We started from a nanobody of 118 residues set against YhjQ, a cellulose synthase operon protein from Photobacterium.

The target: MKRVAIVSLRGGAGSNTVTANLAQSLVHVQKDVLVVDADPVNVLRLHLGMPFSDTDGWASRICAAGDWHASGLESPHGVAFLPFGQLNQPLLKRFIAQREASLSELFSSLTRVKRGEEREHWQLYHLVLSDLQWLTELNPSDQFDLVLVVLMPDAISYSLLQHHMGRFEAFADTDHQAPLKFVLNQFQPETELSRDFMLVMKNELGSQLSPVVLHRDMALMDSVANLTTVQHYSPGSQAARDYQSLALWCIALLSSN

The starting design: EVQLVESGGGLVQPGRSLTLSCAASGFTSRRDGAGWYRQAPGKQRELVAAIFGRFWSDADSVKGRFTISRDNAKNSIYLQMNSLRPEDTALYYCARSGGGLSLYGGVWGQGTQVTVSS

Predicted structure:
């Protein structure tokens, strides 16, 4: 079983889009994939075909003392997922105070999740940046295999990378921690600014930066508006090729474990 | 709308096996999540197994003994119950995500009774 955490360095970096489209590309290469959305914004579900009006989710069920397992769904294209759910303001505030305990329970229970035996099992967790502290507190026998940080080739992401560099270095230096890697998202090869920041990020991050670059592509925005992933909405797009490359890179990276 | 009908309950001896069925009438998507619940006399209703896509889990109270499965061609979900114990005696209900069943106060169907007794 492979467990991957996906986090954004900043709001608007697109970690929900990365999570959904990476998951779909892994299914296309014959992996059994479960996506867990831990972002209270609750928008990853739209990429996986959940109707706007359906606000059910694992976190909303936990807050109602219900069984979170029953919130599980499968997308029309074979991605299993646990949506976060919709919480009103009082419940969201209470959930935030209990977030790490709820995530630990979920994570522990999903270690025992069962499936057919033919395919490698992957779990993708869409987390928020503050969850990096929770990741360092996990039992050594129950760790993630990869932490993937999504950033944009721009000044804000560079500034935030610098601000958090000590945290990332401390995480990466732990002998029992998963590899921490970075991926550039929303790259615009036609702009000098995007190209310049890609080079800056490559220099700053070295081998921690994925060689796969995710382009800005309107096909991604159009696909989520149609409640699907880019592989099904626009299979010939640059974005579809990018996510195929990202999935193959993740598989190659984790096959040495 | 979707209507769910449970069947396959009965009286069974401890250590034996039983298969419950939940047939859906009307159209359902094979993408919907589903689960089996039970309510023993004097106890709260509890989830015993859930299925979503190719993945499933069982509750700790039945760990390793119960298996949920789905047949999309028949619009049905199943609960295979092995190594039955007297404490498994309960009224068993099925539920589906997005299938119209409420987790928190909806009207449940009649369910199917499982009684484990010598």
């Amino acid at each position: 079983m492979k467990r991957v955490a996906i986090v954004s360095l900043r709001g608007g970096a697109g970690s929900n889009t990365v999570t959904a489209n990476l998951a779909q590309s892994l299914v296309h290469v014959q992996k059994d994939v479960l996506v867990v959305d831990a972002d209270p914004v609750n928008v990853l579900r739209l990429h996986l075909g959940m109707p706007f009006s359906d606000t059910d989710g694992w976190a909303s069920r936990i807050c109602a003392a219900g069984d979170w397992h029953a919130s599980g769904l499968e997308s029309p294209h074979g991605v299993a997922f646990l949506p976060f759910g919709q919480l009103n303001q009082p419940l969201l505030k209470r959930f935030i105070a209990q977030r790490e305990a709820s995530l630990s329970e979920l994570f522990s229970s999903l270690t025992r999740v069962k499936r057919g035996e033919e395919r490698e099992h992957w779990q993708l967790y869409h987390l928020v940046l503050s969850d990096l502290q929770w990741l360092t507190e996990l039992n050594p026998s129950d760790q993630f295999d990869l932490v993937l940080v999504v950033l944009m080739p721009d000044a804000i992401s560079y500034s935030l990378l610098q601000h958090h560099m000590g945290r990332f270095e401390a995480f990466a230096d732990t002998d029992h921690q998963a590899p921490l890697k970075f991926v550039l998202n929303q790259f615009q090869p036609e702009t000098e600014l995007s190209r310049d920041f890609m080079l800056v990020m490559k220099n700053e991050l070295g081998s921690q930066l994925s060689p796969v670059v995710l382009h800005r592509d309107m096909a991604l925005m159009d696909s989520v508006a149609n409640l699907t992933t880019v592989q099904h909405y626009s299979p010939g797009s640059q974005a579809a090729r990018d996510y195929q490359s990202l999935a193959l890179w993740c598989i190659a990276l984790l096959s040495s474990n | 709308e979707v209507q769910l009908v449970e069947s396959g309950g009965g009286l069974v001896q401890p250590g034996r096996s039983l298969t419950l069925s939940c047939a859906a009438s009307g159209f359902t998507s094979r993408r919907d999540g589903a689960g089996w619940y039970r309510q023993a006399p004097g106890k709260q209703r509890e989830l015993v197994a859930a299925i979503f896509g190719r993945f499933w889990s069982d509750a700790d109270s039945v760990k390793g003994r119960f298996t949920i499965s789905r047949d999309n061609a028949k619009n049905s979900i199943y609960l295979q119950m092995n190594s039955l114990r007297p404490e498994d005696t309960a009224l068993y209900y099925c539920a589906r995500s997005g299938g119209g069943l409420s987790l928190y106060g909806g009207v449940w169907g009649q369910g199917t009774q499982v009684t484990v007794s010598s």

Every structure and every effect on binding you will meet here was computed, and none was measured. Residues are numbered sequentially along each chain, without an antibody scheme.

The binder's CDR1 lay against the target strand carrying Glu74. Its CDR2 covered a hydrophobic patch around target Leu34 and reached the loop at Lys114, while its framework and CDR3 met the helical region around target His69. This design was our first reference, the one to beat.

## Variant 1: R31W, D32Y, W56Q

Binder Arg31 and Trp56 made backbone hydrogen bonds to target Glu74 and Lys114 respectively, and binder Asp32 grazed target Leu73. The variant was predicted to bind more weakly than the reference. It gave no reliable pose, so contacts could not explain the loss.

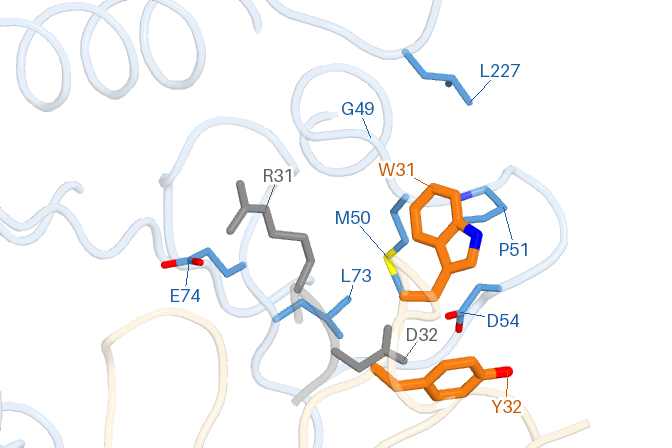
R31W and D32Y overlaid on the reference pose near target Met50, Leu73 and Glu74, with old side chains gray, new ones orange and target residues blue. In every panel, a dashed line is a polar contact in that particular model; some don't hold up in repeat predictions, and the text doesn't count them.

## Variant 2: G33A, F52V, G99R, Y104G

Binder Gly33 skimmed target Gly72 and Leu73, while Phe52 rested on both and on Leu34. In CDR3, Gly99 had no steady partner and Tyr104 leaned on target Arg61. After these swaps, predicted affinity was higher, and this became the reference.

The new Arg99 formed salt bridges with target Asp54 and Asp56, and Ala33 bonded backbone to backbone with target Gly72. Those gains probably outweighed the contacts given up by Val52 and Gly104, though no swap was tested alone.

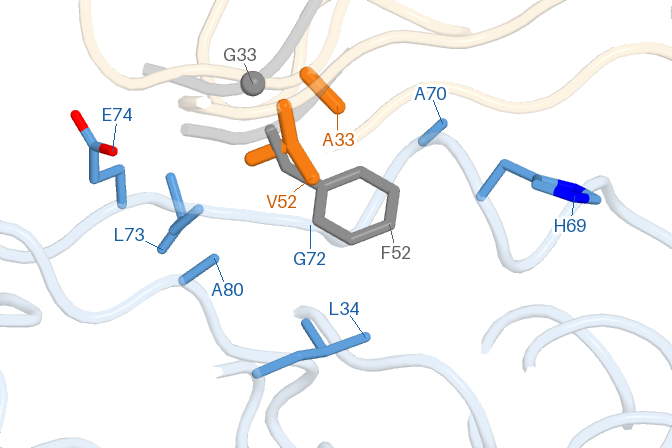
F52V and G33A beside target Leu34, Gly72 and Leu73.

## Variant 3: W56T, G98D, R99P

Binder Trp56 held target Lys114, Gly98 had no regular contact, and Arg99 bridged the two target aspartates. The variant showed far poorer predicted binding, with no dependable pose. Trading arginine for proline and adding an acid next door plausibly suited that acidic patch badly.

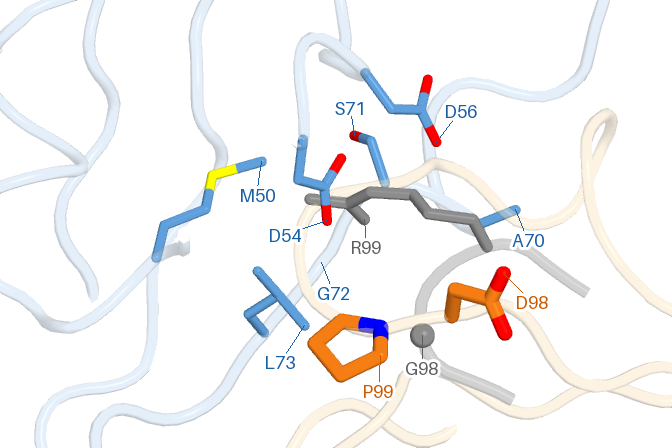
R99P and G98D overlaid on the reference pose near target Asp54, Asp56 and Ser71.

## Variant 4: L103T, G105Y

Further along CDR3, Leu103 brushed target Asp67 and Gly105 had no lasting contact. In the model, this variant engaged the target more strongly than the reference did, and replaced it. Tyr105 settled on target Ala70, while Thr103 only grazed target Arg61 and Ala64. The added aromatic surface may have helped, but the swaps came together.

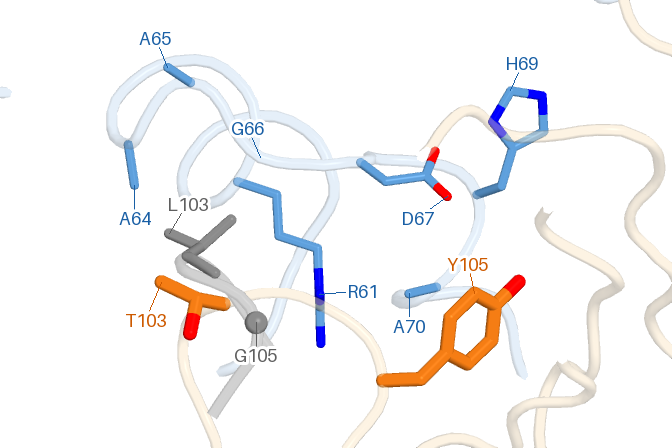
L103T and G105Y near target Arg61, Ala64, His69 and Ala70.

## Variant 5: D32V, V52F, S57V

Binder Val52 sat on target Gly72 and Leu73, which binder Asp32 only just reached, and Ser57 skimmed target His69. The prediction was for stronger binding than the reference, so all three swaps were carried forward.

Val32 now rested on target Leu73, the restored Phe52 on target Leu34, Trp68, His69 and Gly72, and Val57 on target Trp68 and Val113. Notice that two of them shared Trp68: they likely formed a continuous nonpolar surface against it.

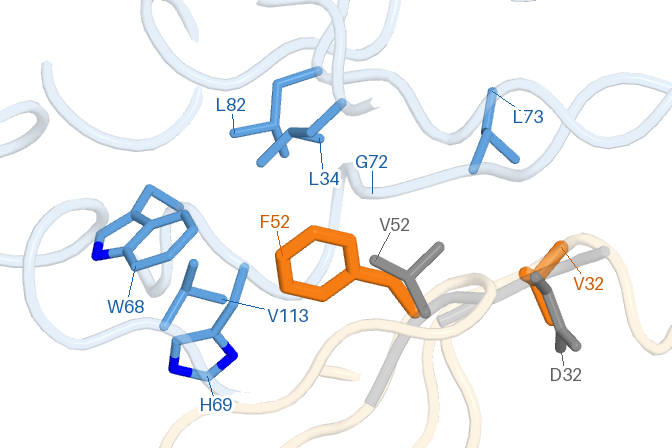
V52F and D32V among target Leu34, Trp68, His69 and Leu73.

## Variant 6: V32W, D58Q

Binder Val32 lay against target Leu73, and Asp58 paired with target Lys114. After the swaps, computed affinity was lower. Trp32 made only glancing contact, Gln58 touched the lysine without a salt bridge, and binder Arg99 lost target Asp54. Poor fit of the large ring, lost charge pairing, or both could have been responsible.

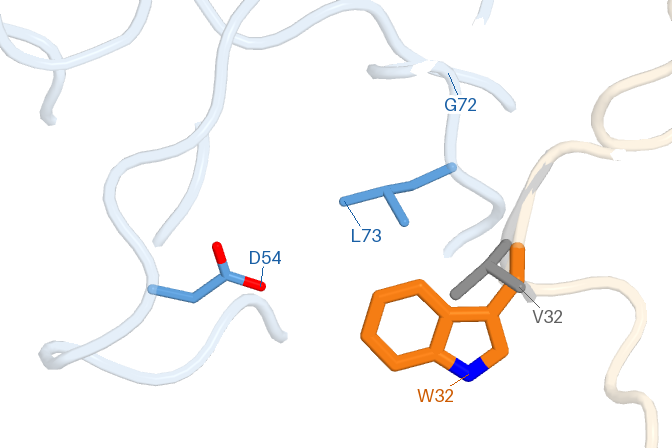
V32W near target Asp54, Gly72 and Leu73.

## Variant 7: G100S, L101D

Binder Gly100 lightly touched target Asp56 and Arg61, as Leu101 did target Thr55. The variant showed essentially unchanged predicted binding, and the reference stayed. Neither new residue found a steady partner, which suggested that these positions lay at the margin of the interface.

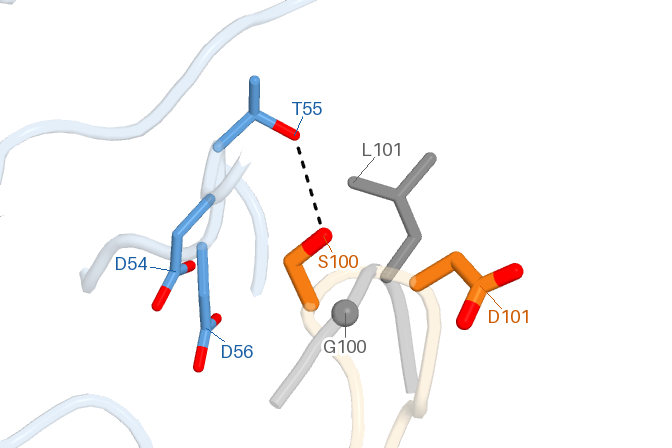
G100S and L101D beside target Asp54, Thr55 and Asp56.

## Variant 8: F55W, R99K, G104E

Binder Phe55 nestled among target residues including Val33, Leu34, Ala80, Val113 and His121. Arg99 held the target's aspartate pair, and the Gly104 backbone bonded to target Arg61. The modelled variant engaged the target far less strongly than the reference did.

Glu104 kept its backbone bond, but Trp55 left target Ala80 and Val113, and Lys99 had no stable contact. So these conservative-looking swaps were perhaps nothing of the sort: tryptophan needs more room, and lysine lacks arginine's broad array of hydrogen bond donors.

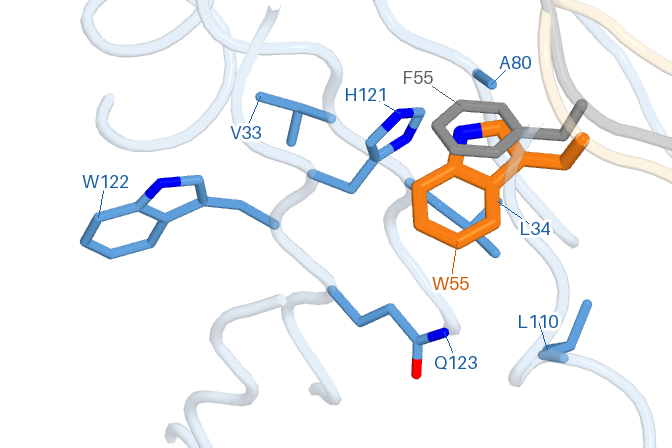
F55W with target Val33, Leu34, His121 and Trp122.

## Variant 9: R31E, R54Y

Binder Arg31 lay on target Glu74 and Pro76. Arg54 formed a salt bridge with target Asp32, though close to the like charge of target Arg119. The variant was expected to bind more weakly than the reference.

Glu31 kept only the backbone bond, and Tyr54 made just faint contacts. Losing the bridge and placing an acid beside target Glu74 were both plausible costs.

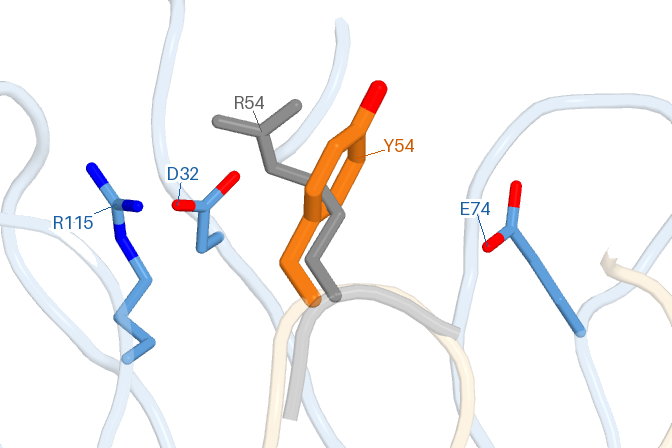
R54Y near target Asp32, Glu74 and Arg115.

## Variant 10: G53K, D58L, G98P, Y105V

Binder Gly53 skirted target Glu74 and Ala80, and Gly98 skirted target Asp56 and Arg61. Asp58 paired with target Lys114, while Tyr105 covered target Ala70 and hydrogen bonded to His69. After the swaps, predicted affinity was far lower.

No trustworthy pose emerged to show why. Replacing two glycines may have strained the loops, on top of removing two polar interactions.

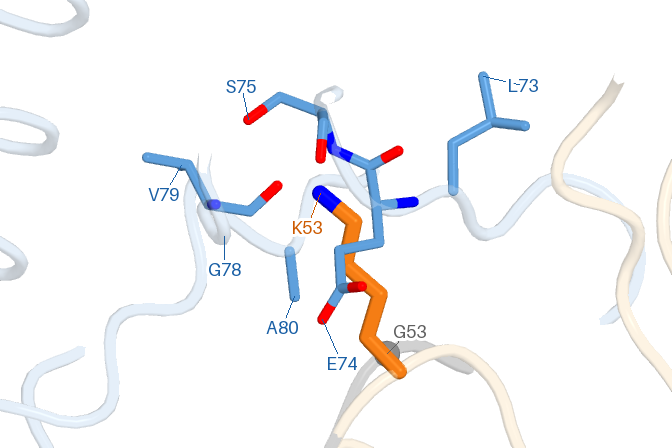
G53K overlaid on the reference pose near target Glu74, Gly78 and Ala80.

## Variant 11: R31L, F52L, G100S

Binder Arg31 touched target Glu74 and Pro76, Phe52 reached target Trp68 and its neighbours, and Gly100 was scarcely in contact. The variant showed poorer computed binding.

Leu31 kept target Glu74, and the Ser100 backbone bonded to target Arg61. But Leu52 moved onto target Leu73 and Ala80, and both it and binder Val57 lost target Trp68. Loosening that cluster was a likely contributor.

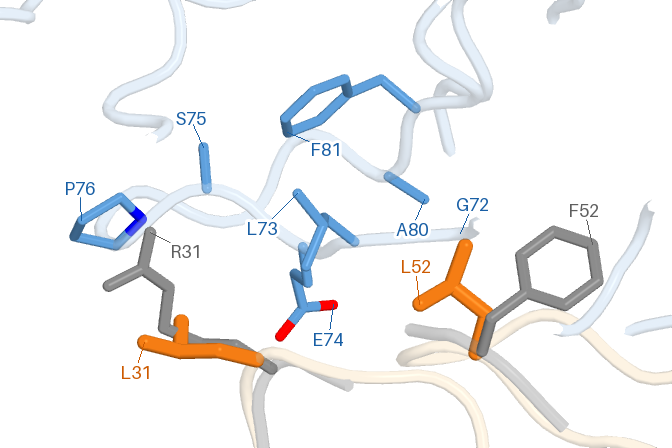
F52L and R31L along target Gly72, Leu73, Glu74 and Ala80.

## Variant 12: F52N, G104A

Again, binder Phe52 spanned target Leu34, Trp68, His69 and Gly72, and Gly104 bonded to target Arg61. This variant was predicted to engage the target far less strongly than the reference did.

Asn52 retained only target Gly72, Ala104 lost the backbone bond, and Val57 came off target Trp68. A small polar amide was presumably a poor match for this largely nonpolar surface, though the alanine may have shared the blame.

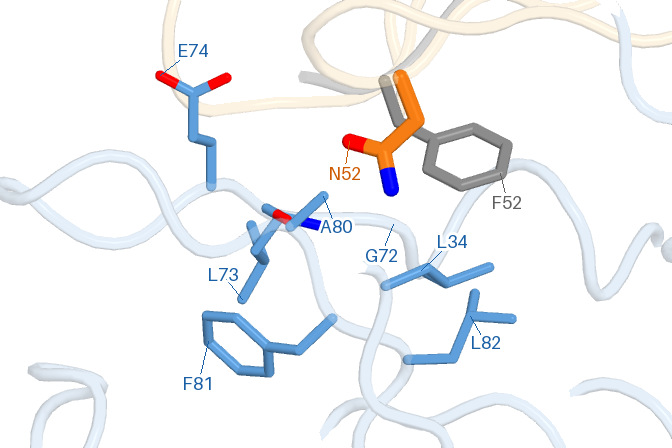
F52N beside target Leu34, Gly72 and Leu73.

## Variant 13: F55A, Y105F

Binder Phe55 filled the pocket around target Leu34, and Tyr105 hydrogen bonded to target His69. The prediction was for far weaker binding than the reference.

Ala55 hardly reached the target, Phe105 kept only target Ala70, and binder Phe52 and Val57 both lost target Trp68. An emptied pocket and a missing hydroxyl could each have mattered, and new salt bridges to target Arg112 apparently did not compensate.

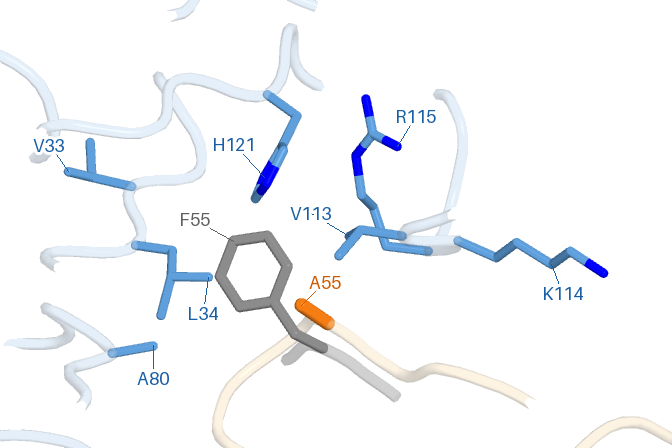
F55A among target Leu34, Ala80, Val113 and His121.

## Variant 14: G53R, R99L

Binder Gly53 grazed target Glu74 and Ala80. Arg99, besides its salt bridges, bonded to the backbone of target Ala70 and Ser71. After the swaps, modelled affinity was far lower.

The pose shifted. Leu99 found no steady partner, Arg53 paired with target Asp32, and binder Arg31 took over target Asp54 and Asp56. Binder Arg31 and Ala33 lost their backbone bonds, so the new salt bridges seemingly could not make up for a displaced CDR1.

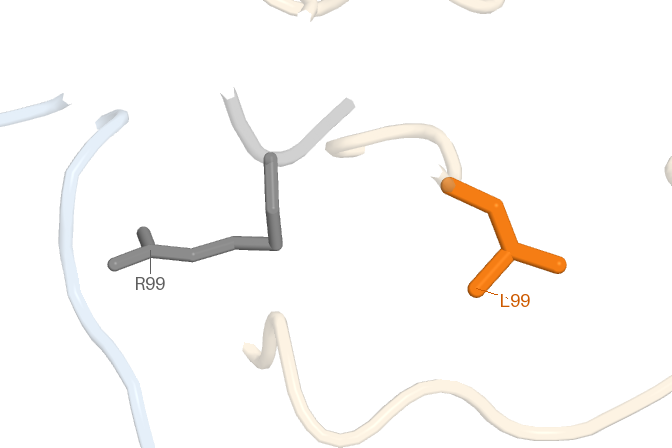
R99L, with the old binder overlaid on the new pose and no target residue near enough to draw.

## Variant 15: A33N, F55L

Binder Ala33 fitted against target Ala70 and Gly72, and Phe55 occupied its pocket. The variant showed poorer predicted binding.

Here too the pose moved. Asn33 bonded to the backbone of target Gly72, Leu55 kept only target Leu34, Ala80 and His121, and binder Arg31 lost target Glu74. Leucine probably underfilled the pocket, while asparagine may have crowded the strand.

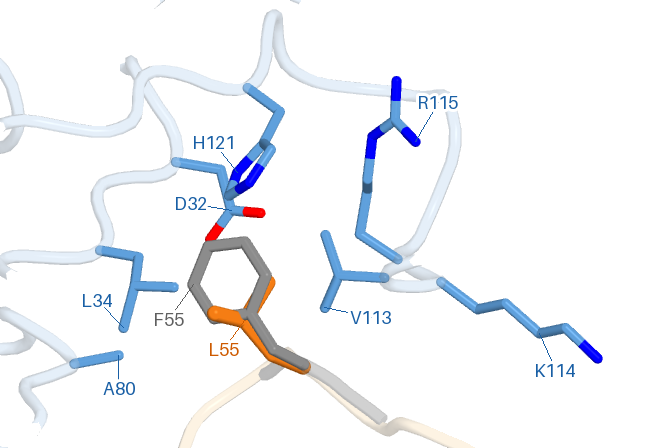
F55L near target Leu34, Ala80 and His121.

## What the target wanted

The best design overall was variant 5: EVQLVESGGGLVQPGRSLTLSCAASGFTSRRVAAGWYRQAPGKQRELVAAIFGRFWVDADSVKGRFTISRDNAKNSIYLQMNSLRPEDTALYYCARSGRGLSTGYGVWGQGTQVTVSS

It carried D32V, G33A, S57V, G99R, L103T, Y104G and G105Y, with position 52 back at phenylalanine. It was predicted to bind far better than the start, and its interface was modelled with confidence.

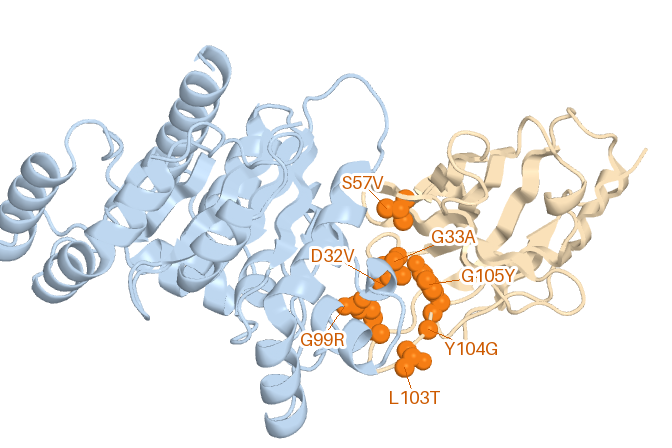
The whole final complex, with the target pale blue, the binder pale orange and side chains that differ from the start as orange spheres.

So what should you take away, remembering that swaps always came in groups? The predictions favored a hydrophobic centre on the binder: Phe55 in the pocket by target Leu34, and Phe52 with Val57 against target Trp68. They favored binder Arg99 at target Asp54 and Asp56, Arg54 at target Asp32, and Asp58 at target Lys114. Around these, they favored backbone bonds from binder Arg31, Ala33, Trp56 and Gly104, a compact Val32, and Tyr105 bonding to target His69.

Binder positions 100 and 101 looked tolerant. The predictions went against designs that resized Phe55, made position 52 polar, put long side chains at Gly53, or replaced Arg99, even with lysine.